Interviewer: The target is an ISAzo13 family transposase from Pseudomonadota, possibly a single domain of it: MSTQTGYRQDIEVQMKRLFATLSEKDRRRYAAIEAAKLGSGGISAISSLFGLDAKTVRRGLTELALLDDPAQGRVRKKAVDANN

The starting minibinder is: MEEFLKKYSEKGREKIRKAFREAMENPTVLTLLKVIRIVYREGRNILSEEGLEEFIEFLLRKIGDKIRENQ

Folding the sequences together gives this model.
């Protein structure tokens, strides 16, 4: 049975298992990477696969894009560590 | 493409056109993310959230399809 992503069903199962272990932040970013690889329809396919809103996947893309920015992505600080 | 750029400043439009051209010449996830970064940074005070989302979807379609073709 073909899937919306084009991946074999057994691969999708493993992708979902990995996804389930990730923090919310890493889920968005992982989903965004997979969507970018698929091109047209990729956000829709990945949203359906992981049960995320398309908005969440697009947020992941934006977050990755900003992380690659030398001015922002270099400073990983205690703001996250402050439990806030 | 030019429909999305209408609200951007001329400087913003030129930055985006340059980045887009570079991504189409060398389609990778990295060059796609560079275009998205510029579109977002230049447009977040100009476009609605929905408008930015639509532009990002367009970029994913155009550049992402090229990435997939090169796989």
């Amino acid at each position: 049975m073909s899937t919306q992503t084009g991946y074999r069903q057994d691969i999708e199962v493993q992708m979902k298992r990995l996804f389930a272990t990730l923090s919310e932040k890493d889920r968005r970013r992982y989903a965004a990477i997979e969507a970018a690889k698929l091109g047209s329809g990729g956000i829709s396919a990945i949203s359906s696969l992981f049960g995320l809103d398309a908005k969440t996947v697009r947020r992941g893309l934006t977050e990755l894009a900003l992380l690659d920015d030398p001015a922002q992505g270099r400073v990983r600080k205690k703001a996250v560590d402050a439990n806030n | 493409m030019e429909e999305f750029l209408k609200k951007y400043s001329e400087k913003g439009r030129e930055k985006i056109r340059k980045a887009f051209r570079e991504a189409m010449e060398n389609p990778t996830v990295l060059t796609l993310l560079k275009v998205i970064r510029i579109v977002y940074r230049e447009g977040r005070n100009i476009l609605s959230e929905e408008g930015l989302e639509e532009f990002i979807e367009f970029l994913l379609r155009k550049i992402g399809d090229k990435i997939r073709e090169n796989q």

Designer: The structures and the effect of every sequence change are inferred from computer predictions, not measured.

Interviewer: Does I36->A in the binder improve recognition of the target?

Designer: No, predicted recognition worsens. I36, in binder helix 3, rests against target L61 and A65, and the mutant has no reliable pose. Alanine is probably too small to cover that hydrophobic patch.

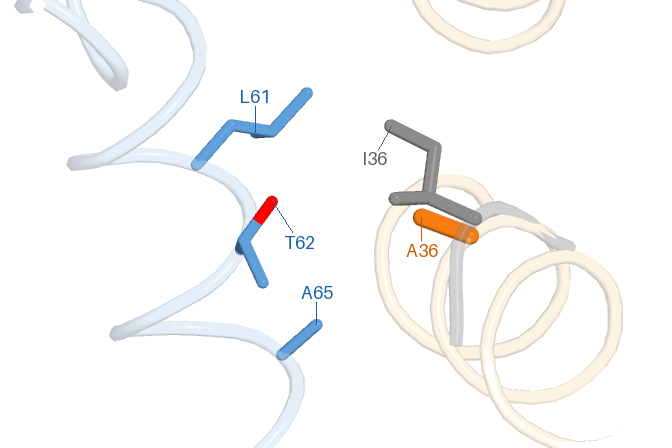
Binder I36->A near target L61, T62 and A65, with the old side chain gray, the new one orange and target residues blue. The close-ups each come from a single predicted structure, whose polar contacts are dashed; only those that persist from model to model count as bonds in the text.

Interviewer: Choose one label for binder L33->Y: beneficial, detrimental or neutral.

Designer: Strongly detrimental, in the prediction. L33, also in helix 3, nestles against target L64 and A65. With tyrosine, no convincing complex emerges, suggesting that a bulky ring with a polar tip fits poorly there.

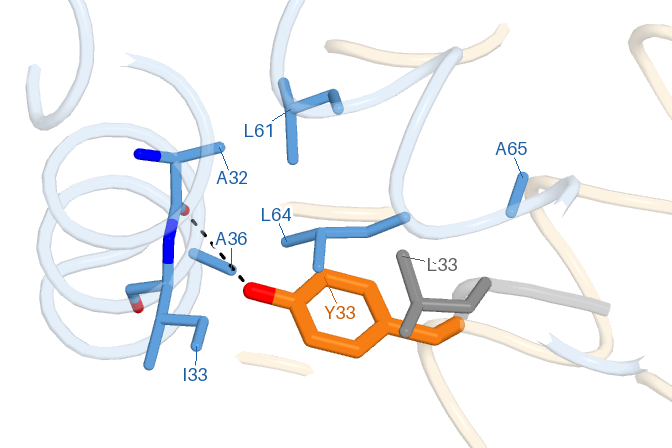
Binder L33->Y near target L61, L64 and A65.

Interviewer: Does binder E57->D bring stronger binding than the best design so far?

Designer: Yes, stronger binding is predicted, and it carries forward. This helix 4 residue keeps its salt bridge to target R58 and now also lies against it, while binder E53 gains a bridge to target K55. The shorter acid may let the helix settle closer.

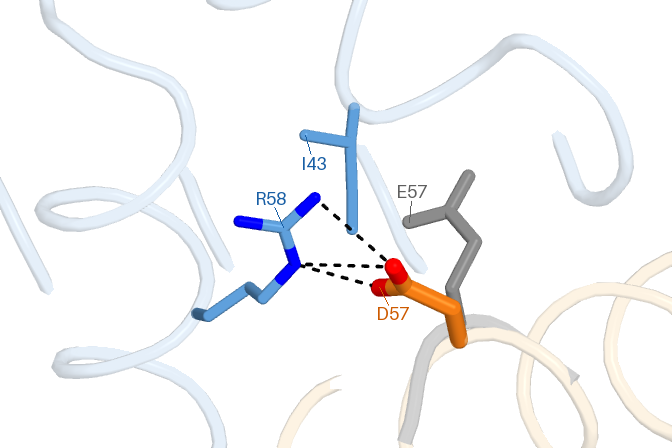
Binder E57->D beside target I43 and R58.

Interviewer: Can I order a binder with E25->K, I56->V and R61->E without worrying about losing binding?

Designer: Binding is expected to hold steady, though the mutant isn't kept. Position 25, in helix 2, makes no lasting target contact either way. In helix 4, position 56 still only grazes target L61, and position 61 loosens its contact with target S40. Binder Y40 and R41 lose contact with target L66, and R41 loses its bridge to target D69, at no apparent net cost.

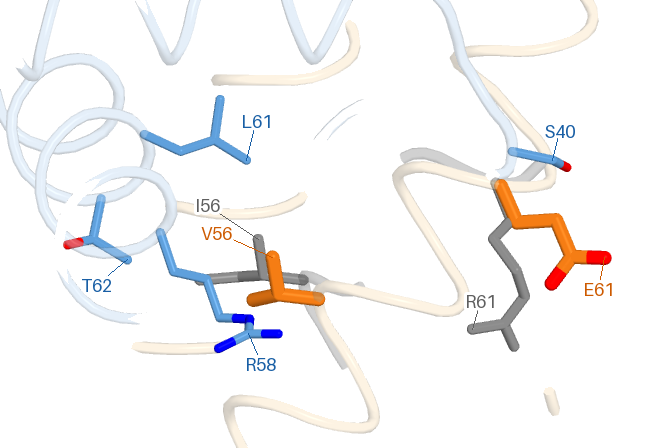
Binder I56->V and R61->E with target S40, R58, L61 and T62.

Interviewer: Would swapping the best design so far for the Y8->F, I38->E, D57->E mutant improve our hit?

Designer: No, it's a large predicted setback, with no dependable pose. Binder Y8, in a loop, and I38, in helix 3, have no steady target contacts beforehand. Undoing the aspartate at 57 probably costs something, and a charge at 38 could disturb the binder's fold, but their shares can't be separated.

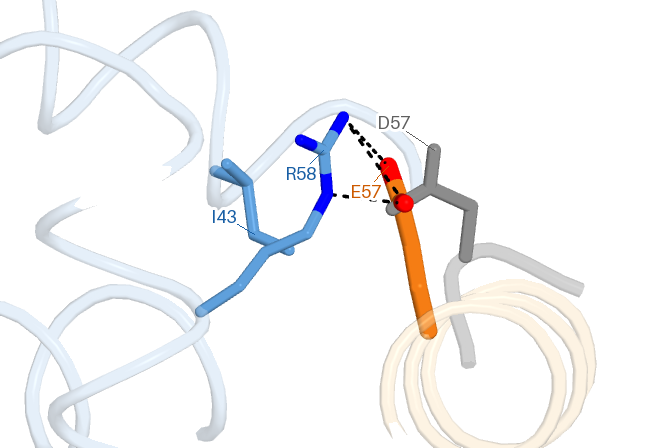
Binder D57->E beside target I43 and R58.

Interviewer: Binder R61->E alone: good idea or bad idea for binding?

Designer: Neither, really. Modelled binding holds steady, so arginine stays. It leans on target S40, which glutamate only brushes, while binder L60 picks up target G39. Charge seems to matter little at this spot.

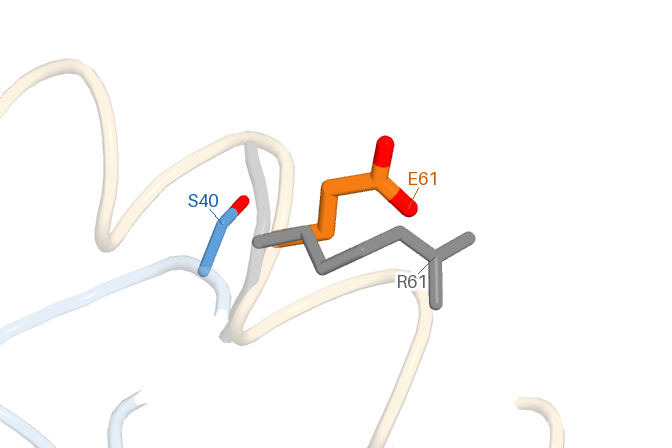
Binder R61->E beside target S40.

Interviewer: Do binder R37->I, R41->D and E53->R improve recognition?

Designer: No, predicted recognition worsens sharply, and the pose becomes uncertain. Beforehand, R37 in helix 3 contacts target A65 and D69, R41 pairs with target D69, and E53 with target K55. The charge reversals probably turn attraction into repulsion, though no substitution can be blamed alone.

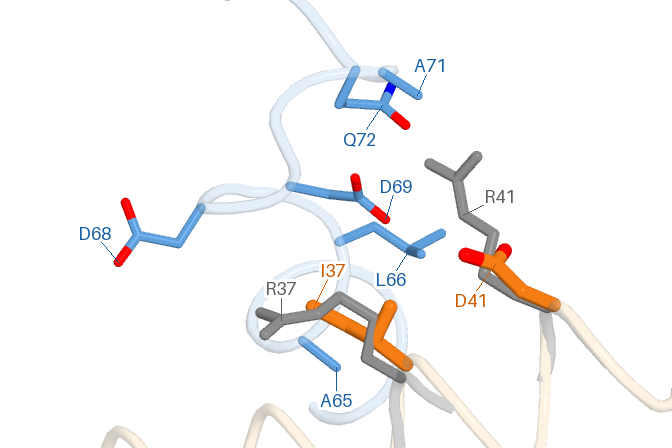
Binder R37->I and R41->D, overlaid on the earlier pose, near target A65, L66, D68 and D69.

Interviewer: Is binder R37->F beneficial, detrimental or neutral?

Designer: Highly detrimental, as computed, with no trustworthy placement. Arginine can lay its hydrocarbon stem along target A65 while bringing positive charge toward target D69. Phenylalanine's rigid, uncharged ring probably can't fill that role.

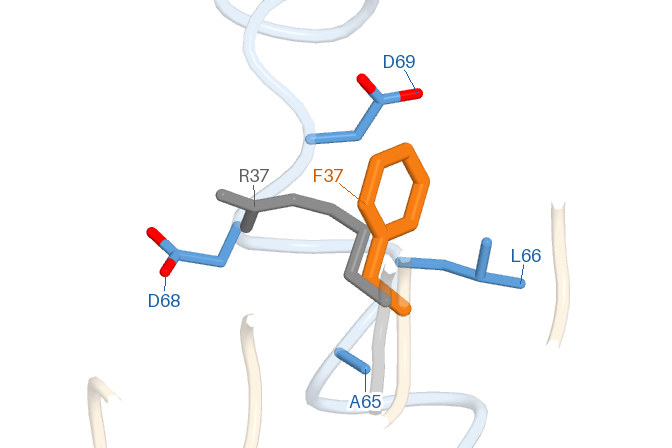
Binder R37->F near target A65, L66, D68 and D69.

Interviewer: Does binder D57->R give stronger binding than the best design so far?

Designer: No, predicted binding weakens greatly. Aspartate pairs with target R58, whereas the mutant finds no clear pose. A long, positive side chain likely repels that arginine and may crowd it too.

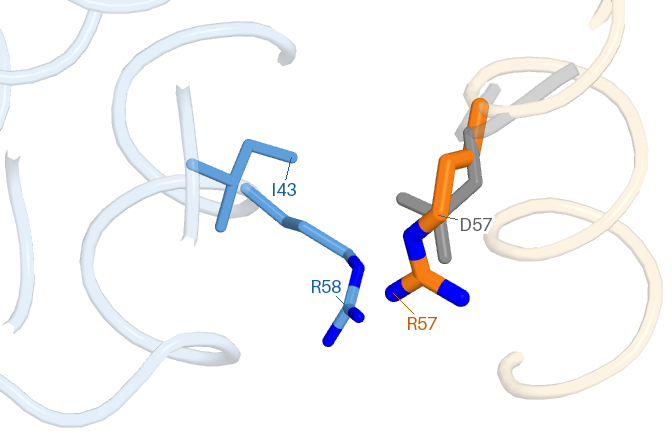
Binder D57->R, overlaid on the earlier pose, beside target I43 and R58.

Interviewer: Can I order a binder with V29->I, Y40->L and R61->E without losing binding?

Designer: Yes, binding is predicted to improve, and all three carry forward. In helix 3, position 29 still skims target A36 and K37, adding target I33, while L40 keeps tyrosine's contacts with target T62 and L66. Binder E53 and L60 gain packing against target K55 and G39, respectively, while binder R41 and D57 lose theirs against target L66 and R58. R61->E is neutral alone, which points toward the other substitutions without singling out either.

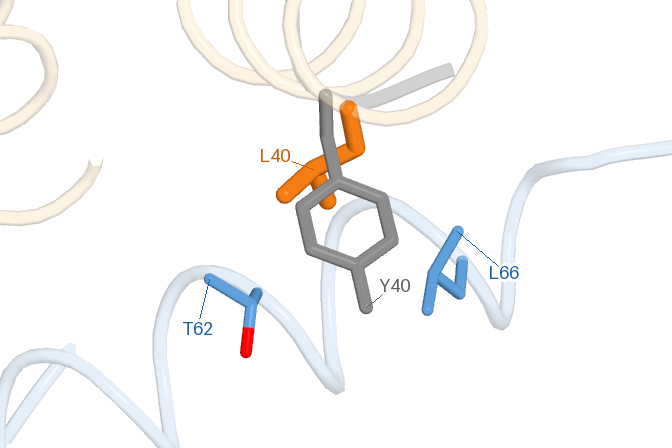
Binder Y40->L beside target T62 and L66.

Interviewer: Would swapping the best design so far for its L60->V mutant improve our hit?

Designer: Yes, it's a predicted improvement, and it is kept. In helix 4, valine retains leucine's contacts with target G39 and I43 but gives up target A36. A smaller hydrophobic side chain may sit more comfortably where the target's helices meet a loop.

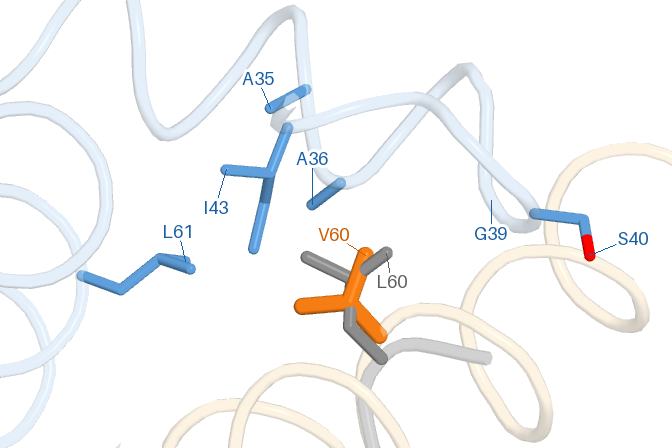
Binder L60->V near target A36, G39 and I43.

Interviewer: And L33->Y on this newer binder: good idea or bad?

Designer: Bad idea; predicted binding drops. Tyrosine keeps target L64 and A65 and reaches target D68, and binder R37 gains a hydrogen bond to the backbone of target A65. However, binder E49 loses its salt bridge to target K55. Perhaps the larger ring shifts the binder, so added contacts needn't mean a better fit.

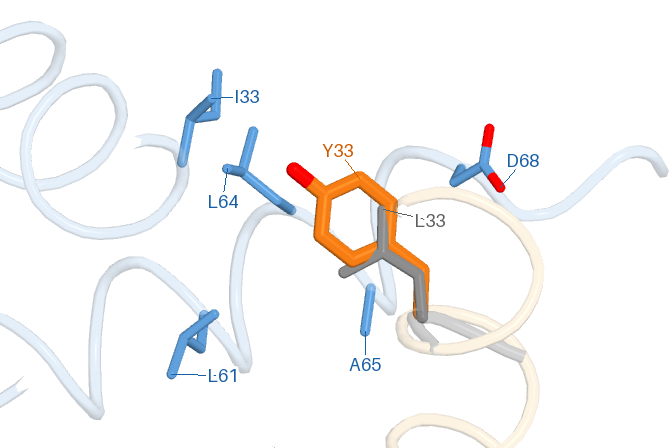
Binder L33->Y near target L64, A65 and D68.

Interviewer: Do binder L30->M, R37->S and R41->Q confer better recognition?

Designer: No, computed recognition is far worse, with no credible pose. L30, in helix 3, only grazes target D68. By now, though, R37 forms a salt bridge with that aspartate and a hydrogen bond to its backbone, and R41 bridges to target D69. Losing the arginines is the likely cause, although the substitutions aren't separated.

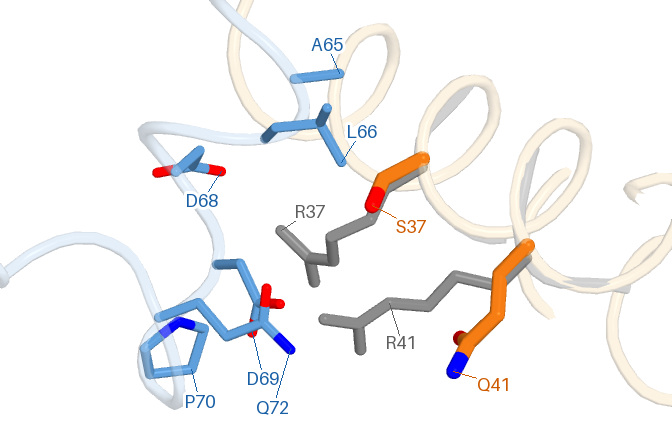
Binder R37->S and R41->Q, overlaid on the earlier pose, near target A65, D68 and D69.

Interviewer: Which label fits binder L40->F: beneficial, detrimental or neutral?

Designer: Detrimental, by prediction. Both side chains lie against target T62 and L66, so the contacts don't explain it. Leucine's shape may suit that surface better than a flat ring.

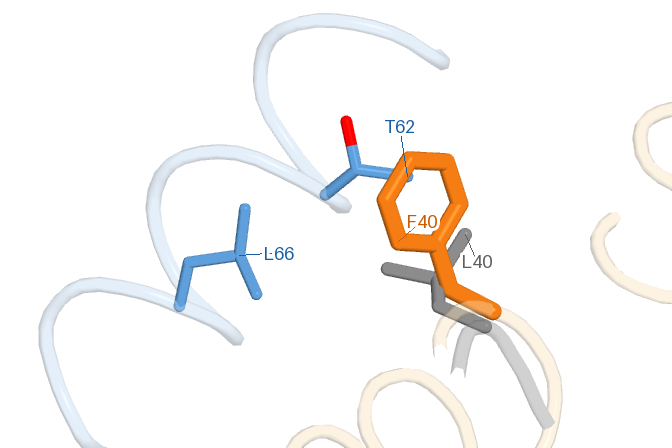
Binder L40->F beside target T62 and L66.

Interviewer: Does binder L30->V bring about stronger binding?

Designer: No, modelled binding roughly matches the best design so far, so leucine stays. Either residue merely brushes target D68, consistent with a position at the rim of the interface.

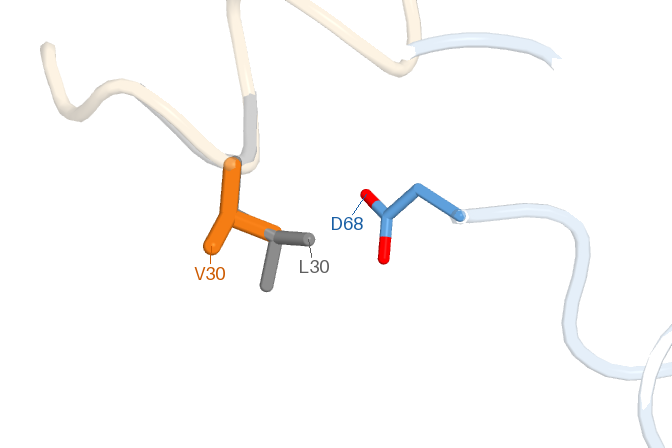
Binder L30->V beside target D68.

Interviewer: Can I order a binder with L32->I, I36->R and L40->H without worrying about binding?

Designer: No, binding is expected to fall steeply, and the pose is unresolved. L32, in helix 3, hardly reaches target A36, but binder I36 covers target L61, T62 and A65, and L40 meets target T62 and L66. Charged or polar groups probably suit this largely hydrophobic face badly, though the individual effects are unknown.

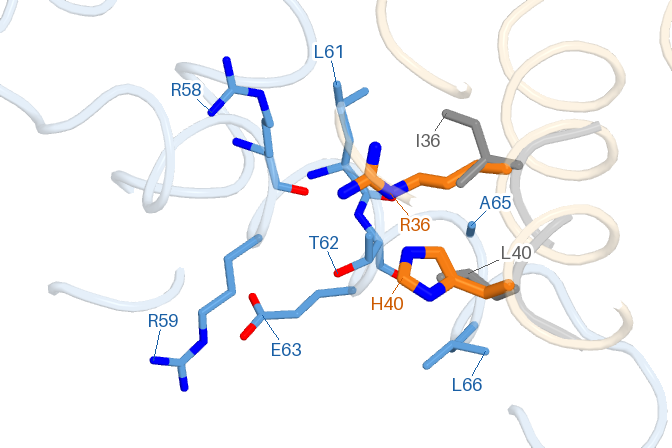
Binder I36->R and L40->H, overlaid on the earlier pose, near target L61, T62, A65 and L66.

Interviewer: Which design is best overall?

Designer: The one carrying V29->I, Y40->L, E57->D, L60->V and R61->E. It is predicted to bind far better than the start, with a confidently modelled interface: MEEFLKKYSEKGREKIRKAFREAMENPTILTLLKVIRIVLREGRNILSEEGLEEFIDFLVEKIGDKIRENQ

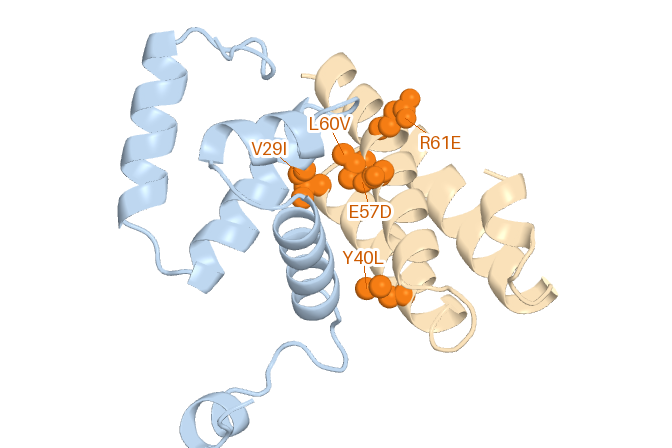
The final complex, with the target pale blue, the binder pale orange and side chains that differ from the start as orange spheres.

Interviewer: What does this target want from a binder?

Designer: The predictions favor an aliphatic stripe on binder helix 3, made of L33, I36 and L40, against the target helix from L61 to L66. Complementary charges flank it: binder R37 and R41 meet target D68 and D69, while binder E49, E53 and D57 meet target K55 and R58, with the shorter acid preferred at 57. Farther along helix 4, compact V60 fits target G39 and I43. Binder D65 and R68 hydrogen-bond to the backbone of target S40 and L38, though no mutant tests them. Binder positions 30 and 61 tolerate the single substitutions tried.

On the binder, the predictions argue against tyrosine at 33, phenylalanine at 37 or 40, alanine at 36 and positive charge at 57. Less directly, the combined mutants warn against removing the helix 3 arginines, reversing the paired charges or putting charge into the hydrophobic stripe.